Target, the Bacillaceae sulfur carrier protein ThiS: MKSIQLNGKTIELPETVHCIQDLLELYKLENRIVVVEVNKEIIYKEQYTAQALSDRDTVEIVHFVGGG

Starting nanobody (VHH): EVQLLESGGGEVQPGGSLRLSCAASGFTVSDYYMSWYRQAPGKQREWVSVITPSGNTLYAESVKGRFTISRDNAKNTLYLQMSSLRAEDTAVYYCTSFELGDVGDLGEPDYWGQGTLVTVKP

Backbone model:
Amino acid sequence: MKSIQLNGKTIELPETVHCIQDLLELYKLENRIVVVEVNKEIIYKEQYTAQALSDRDTVEIVHFVGGG
Amino acid sequence: EVQLLESGGGEVQPGGSLRLSCAASGFTVSDYYMSWYRQAPGKQREWVSVITPSGNTLYAESVKGRFTISRDNAKNTLYLQMSSLRAEDTAVYYCTSFELGDVGDLGEPDYWGQGTLVTVKP
Repeated sequence: MKSIQLNGKTIELPETVHCIQDLLELYKLENRIVVVEVNKEIIYKEQYTAQALSDRDTVEIVHFVGGG
Repeated sequence: EVQLLESGGGEVQPGGSLRLSCAASGFTVSDYYMSWYRQAPGKQREWVSVITPSGNTLYAESVKGRFTISRDNAKNTLYLQMSSLRAEDTAVYYCTSFELGDVGDLGEPDYWGQGTLVTVKP
């Protein structure tokens, strides 16, 4: 069982959530313009499936309206 | 009271450059997600760029490689360096700030400046 900080709140990850792409799908953000940081490092869209989530990771996700 | 004041807009030829500034007061720019939005006449506002509290940056595809967002924490000021300007960049540009909200919330800015007009001549 893994727990992460997501936008300043501790959550327990479902066992089906292994990477950033999975986390975005859980919150229905996979088709939104987002900025994602893991442990204060930006994660770009092409890295979402490769970026594994580890216990105690700090994740920030912000999505933007009307991106271009 | 929070205030965002943009400056640096003006008229420029295609291919030209401008640097926009946004002086912030009432909060520390490095504590917030700071971003630029723009609105062309008759169009909806669109996101341009963001700088995160950690100092990471992201850009809309339409401006990537041409615009650079930055900040000067000592002056509490956000910048947008625009180069290789095109007619479609003509818009009012807004400095904005975000507080980090819950995941799934709309990421609309909490504060907006009054805007500064950038006109790229045909």

The site on ThiS combines a hydrophobic strand surface (Val35, Val62), neighboring loop residues (Ile42, Phe64), an acidic pair (Glu37, Glu60) and a patch around Leu6, Asn7 and Tyr27. Numbering is sequential along each chain and follows no antibody scheme. Below, residues belong to the binder unless marked as the target's.

All structures are predicted, and every outcome comes from comparing computed interfaces, not from measurement. Each trial modifies the parent sequence, meaning the best design so far.

## Trial 1: Position 103

Q: What does p.Val103Glu do in CDR3?

A: Predicted affinity decreases sharply. Valine rests against target Leu6, Asn7 and Tyr27, whereas the glutamate variant cannot be placed reliably. Burying a charge in this largely nonpolar patch is probably costly.

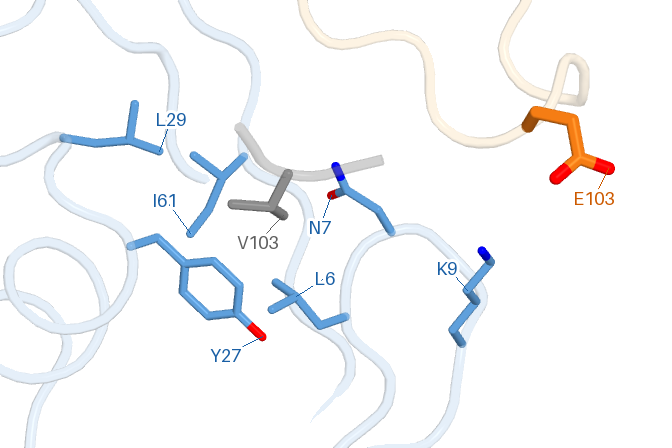
p.Val103Glu overlaid on the parent pose near target Leu6, Asn7 and Tyr27, with the old side chain gray, the new orange and target residues blue. Dashes in these pictures mark polar contacts in a single prediction; the discussion ignores those that don't recur across predictions.

## Trial 2: Position 100

Q: How does p.Leu100His fare in CDR3?

A: It is predicted to bind more weakly. Leucine touches target Asn7 and Glu60. Histidine hydrogen-bonds to the former's backbone but leaves the latter, and Tyr33, Ser54 and Phe98 also lose contacts. Leucine may help seat these neighbors.

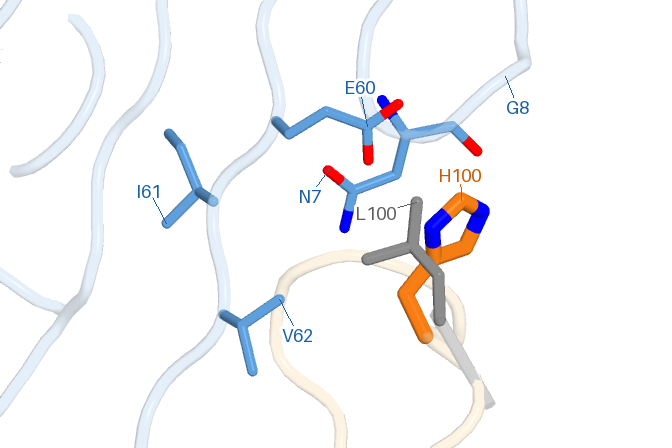
p.Leu100His beside target Asn7 and Glu60.

## Trial 3: Position 54

Q: What follows from p.Ser54Arg in CDR2?

A: Predicted affinity is essentially unchanged, so serine stays. Its hydrogen bond to target Glu37 gives way to salt bridges with target Glu37 and Glu60. The cost of desolvating arginine beside target Lys40 may cancel the benefit.

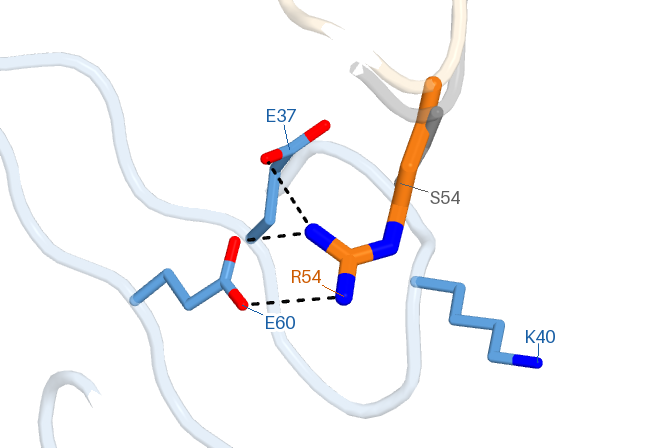
p.Ser54Arg with target Glu37, Lys40 and Glu60.

## Trial 4: Position 33

Q: How does CDR1 respond to p.Tyr33Lys?

A: The change is computed to be strongly unfavorable. Tyrosine hydrogen-bonds to target Glu60 and covers target Val62. Lysine forms a salt bridge with that glutamate, but the pose moves and Trp47, Val50 and Leu58 lose hydrophobic contacts. Charge pairing apparently cannot replace the ring.

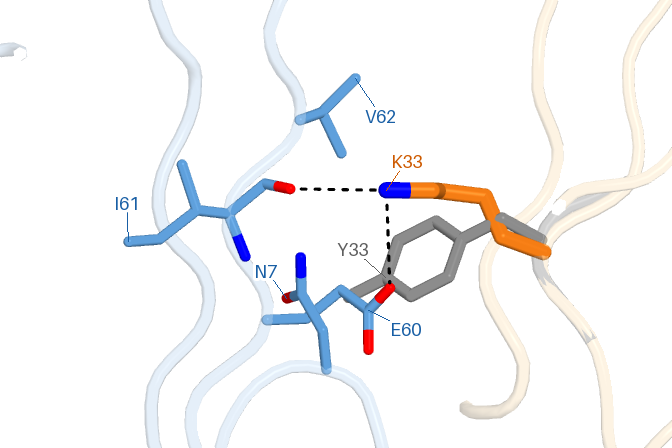
p.Tyr33Lys near target Glu60, Ile61 and Val62, with the parent overlaid on the new pose.

## Trial 5: Histidine at 33

Q: What about another ring, with p.Tyr33His?

A: The variant underperforms in silico. Histidine still meets target Val62, but the hydrogen bond to target Glu60 disappears, as does Ser54's to target Glu37. The shorter ring probably lacks tyrosine's reach.

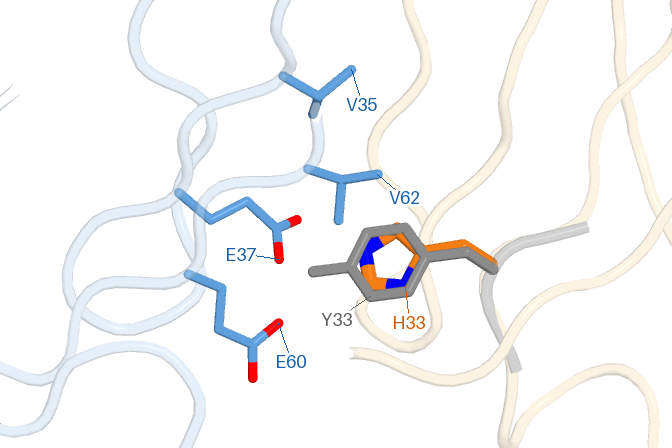
p.Tyr33His with target Glu37, Glu60 and Val62.

## Trial 6: Position 98

Q: What is the effect of p.Phe98Ile in CDR3?

A: Predicted affinity increases, and Ile98 enters the parent sequence. Phenylalanine contacts only target Phe64; isoleucine also reaches target Val62, while Tyr33 gains contact with target Val35. A compact, branched side chain seems to fit this hydrophobic surface better.

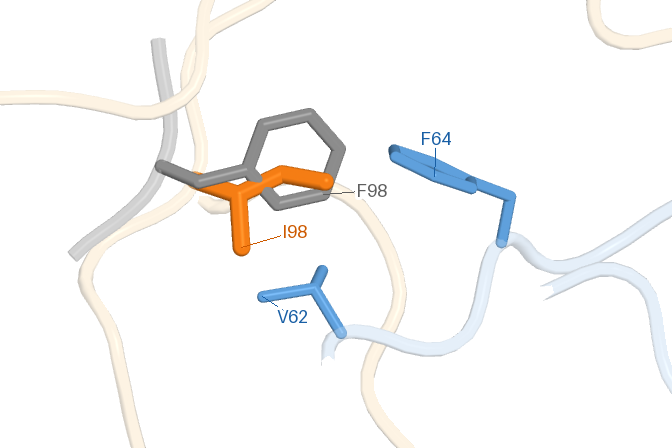
p.Phe98Ile beside target Val62 and Phe64.

## Trial 7: Aspartate at 100

Q: What happens with p.Leu100Asp in CDR3?

A: The design is predicted to bind far more weakly. Leucine's packing is replaced by a negative charge close to target Glu60, suggesting repulsion. Tyr33 and Ser54 lose hydrogen bonds, and Ile98 loses touch with target Val62.

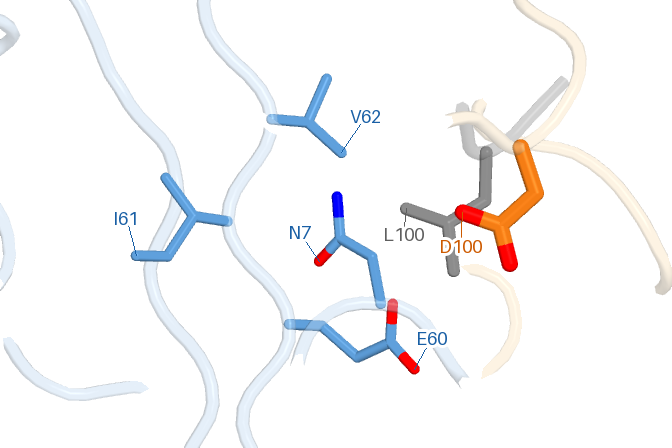
p.Leu100Asp near target Asn7 and Glu60.

## Trial 8: Positions 33 and 106

Q: How does p.Tyr33His fare alongside CDR3's p.Leu106His?

A: The pair is computed to be unfavorable. His33 keeps target Val62 but loses target Val35 and Glu60, while either residue at 106 only grazes target His63. The result resembles that of p.Tyr33His alone.

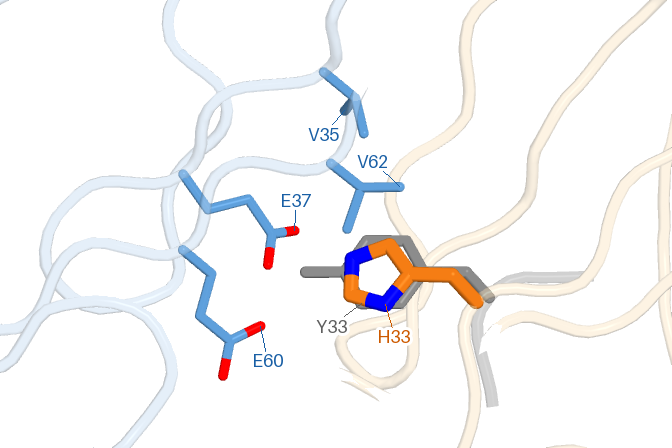
p.Tyr33His among target Val35, Glu60 and Val62.

## Trial 9: Positions 33 and 98

Q: What do p.Tyr33Arg and p.Ile98Tyr do together?

A: Predicted affinity decreases greatly. Arg33 trades a hydrogen bond for a salt bridge to target Glu60, while Tyr98 gives up isoleucine's hold on target Val62 and Phe64. The binder shifts, and Tyr37, Trp47 and Leu58 lose contacts. Either change could be responsible.

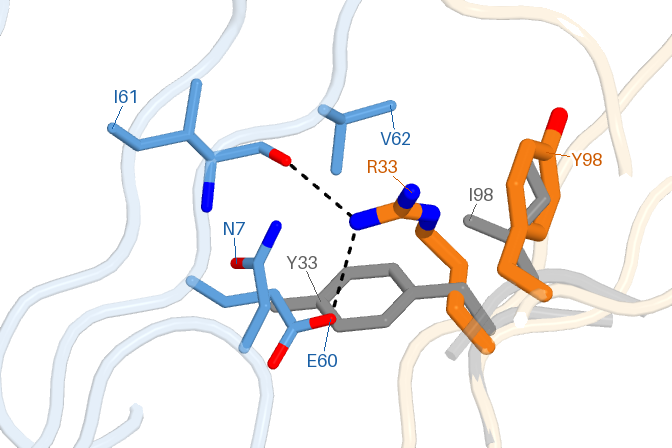
p.Tyr33Arg and p.Ile98Tyr near target Glu60 and Val62, with the parent overlaid on the new pose.

## Trial 10: Positions 50 and 101

Q: What comes of p.Val50Trp in CDR2 with p.Gly101His in CDR3?

A: The variant underperforms badly in silico. Tryptophan retains contact with target Phe64 and adds target Val35, and the backbone at 101 still bonds to target Asn7. These contacts do not explain the drop, though crowding by tryptophan is possible.

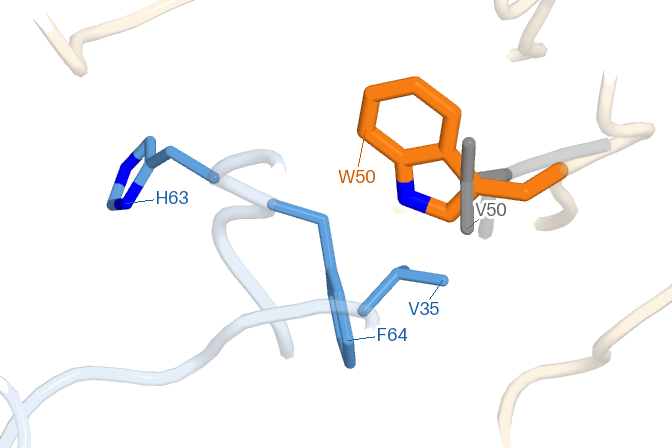
p.Val50Trp beside target Val35 and Phe64.

## Trial 11: Positions 56 and 58

Q: How does CDR2 take p.Asn56Phe plus p.Leu58Phe?

A: Much weaker binding is predicted. Phe56 cannot make asparagine's hydrogen bonds to target Glu37 and the target Lys40 backbone. Phe58, like leucine, lies against target Val35, Ile42 and Tyr44. Lost polar bonds or added bulk could each contribute.

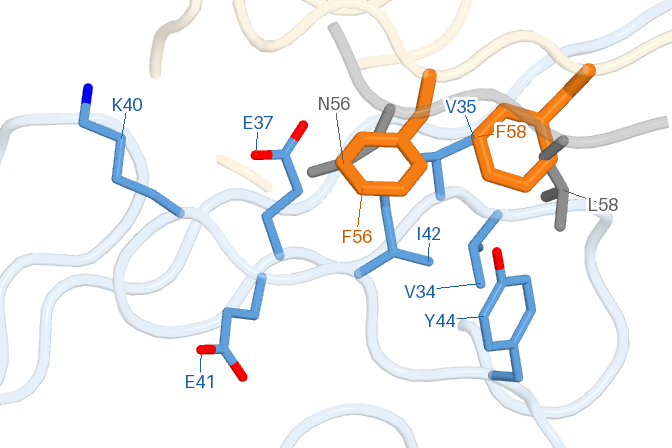
p.Asn56Phe and p.Leu58Phe with target Glu37, Lys40, Ile42 and Tyr44.

## Trial 12: Position 101

Q: What does p.Gly101Arg do in CDR3?

A: It is predicted to bind more tightly, and Arg101 is carried forward. Both residues bond to target Asn7 through their backbone, so the contacts leave the gain unexplained.

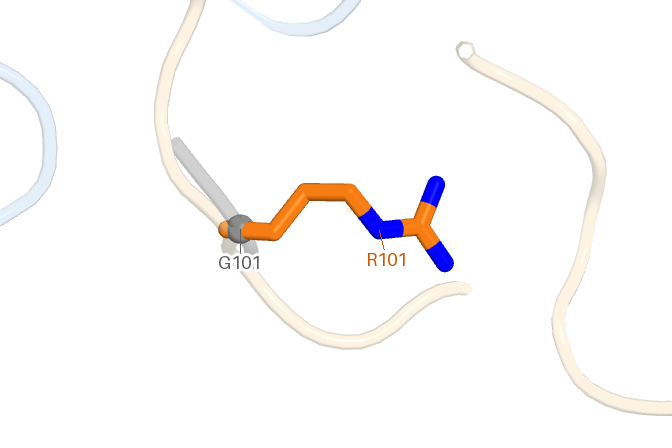
p.Gly101Arg, with no target residue close enough to draw.

## Trial 13: Positions 54 and 58

Q: What results from p.Ser54Gln with p.Leu58Phe in CDR2?

A: The combination is computed to be highly unfavorable. In the parent sequence, Ser54 bonds to target Glu37 and Leu58 meets target Val35, Ile42 and Tyr44; the variant has no dependable placement. Phe58 also appears in trial 11, making its bulk suspect, but it is never tested alone.

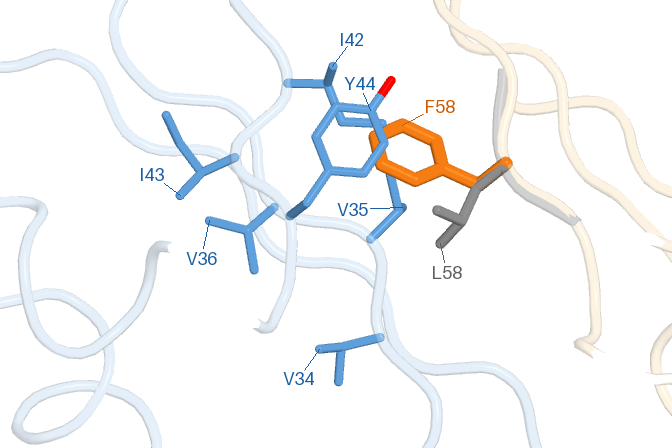
p.Leu58Phe overlaid on the parent pose near target Val35, Ile42 and Tyr44.

## Trial 14: Positions 35 and 106

Q: How do p.Ser35Asn in CDR1 and p.Leu106Gly in CDR3 fare?

A: Together they outperform the parent sequence in silico, and both are kept. Asn35 settles against target Phe64, which serine only brushes, while position 106 stays peripheral. Gly107 gains a backbone hydrogen bond to target Val65, and Tyr37 and Thr52 add packing, although Ser54 releases target Glu37. Better filling, a more flexible loop or both may be responsible.

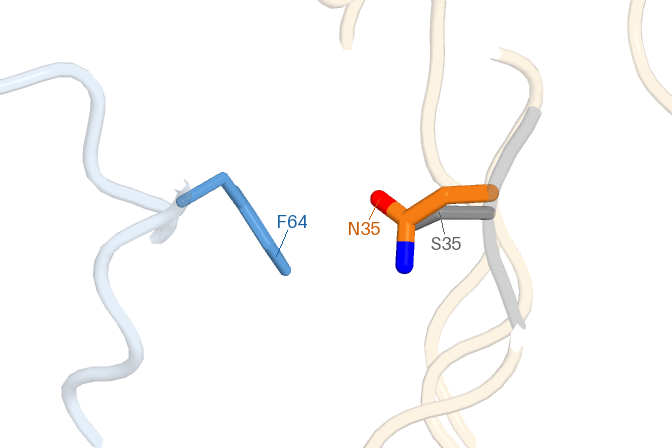
p.Ser35Asn beside target Phe64.

## Trial 15: Position 57

Q: What is the effect of p.Thr57Ile in CDR2?

A: Predicted affinity holds about level, and threonine remains. Either side chain merely skims target Ile42 and Tyr44, so extra hydrophobicity probably has little to act on.

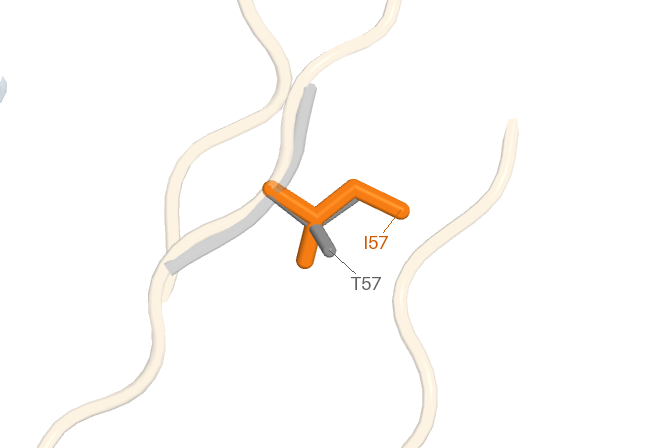
p.Thr57Ile, with no target residue within drawing range.

## Trial 16: Positions 50 and 105

Q: What happens with p.Val50Met in CDR2 and p.Asp105Leu in CDR3?

A: Predicted affinity decreases steeply. Methionine keeps valine's contacts with target Val35 and Phe64, and position 105 remains marginal at target His63. However, Tyr33, Asn35 and Trp47 lose packing against target Val35, Phe64 and Ile33, respectively. Methionine may displace its neighbors, but the two changes cannot be separated.

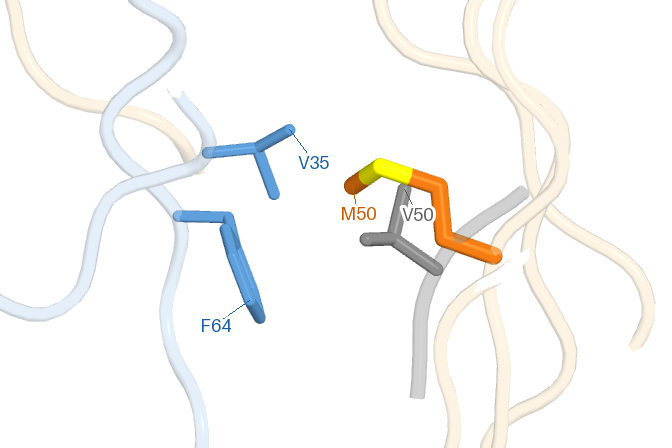
p.Val50Met beside target Val35 and Phe64.

## What the predictions favor

The best design overall: EVQLLESGGGEVQPGGSLRLSCAASGFTVSDYYMNWYRQAPGKQREWVSVITPSGNTLYAESVKGRFTISRDNAKNTLYLQMSSLRAEDTAVYYCTSIELRDVGDGGEPDYWGQGTLVTVKP

It carries p.Ser35Asn, p.Phe98Ile, p.Gly101Arg and p.Leu106Gly. Its interface is modelled confidently, and it is predicted to bind far more tightly than the start.

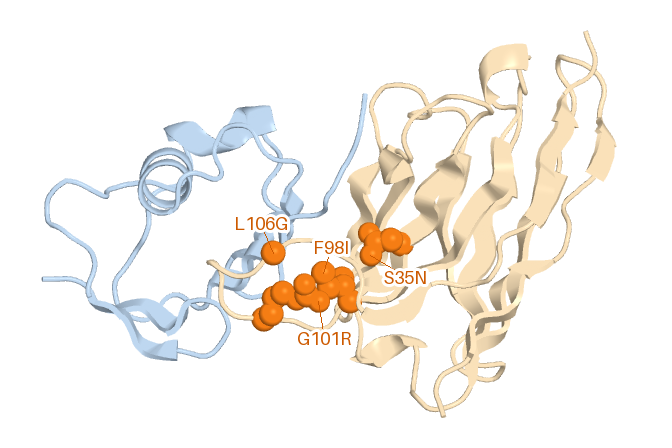
The final complex, with ThiS pale blue, the binder pale orange and side chains differing from the start as orange spheres.

The predictions favor closely fitted nonpolar side chains: Val50, Leu58 and Ile98 across target Val35, Ile42, Val62 and Phe64, supported by framework Trp47, with Leu100 and Val103 toward target Asn7 and Tyr27. Tyr33 supplies both a ring for packing and a hydroxyl for target Glu60. Neutral donors Thr52 and Asn56 serve target Glu37, Asp102 pairs with target Lys9, and the Gly107 backbone holds target His63 and Val65. Arg101 is also favored, as is Asn35 together with Gly106.

They disfavor acids at 100 or 103, histidine at 33 or 100, and positive charge at 33. Larger residues at 50, 56 and 58 look risky, though that evidence comes only from paired changes. New salt bridges to the target's acidic pair bring no predicted gain, so preserving shape and neutral hydrogen bonds appears to matter more.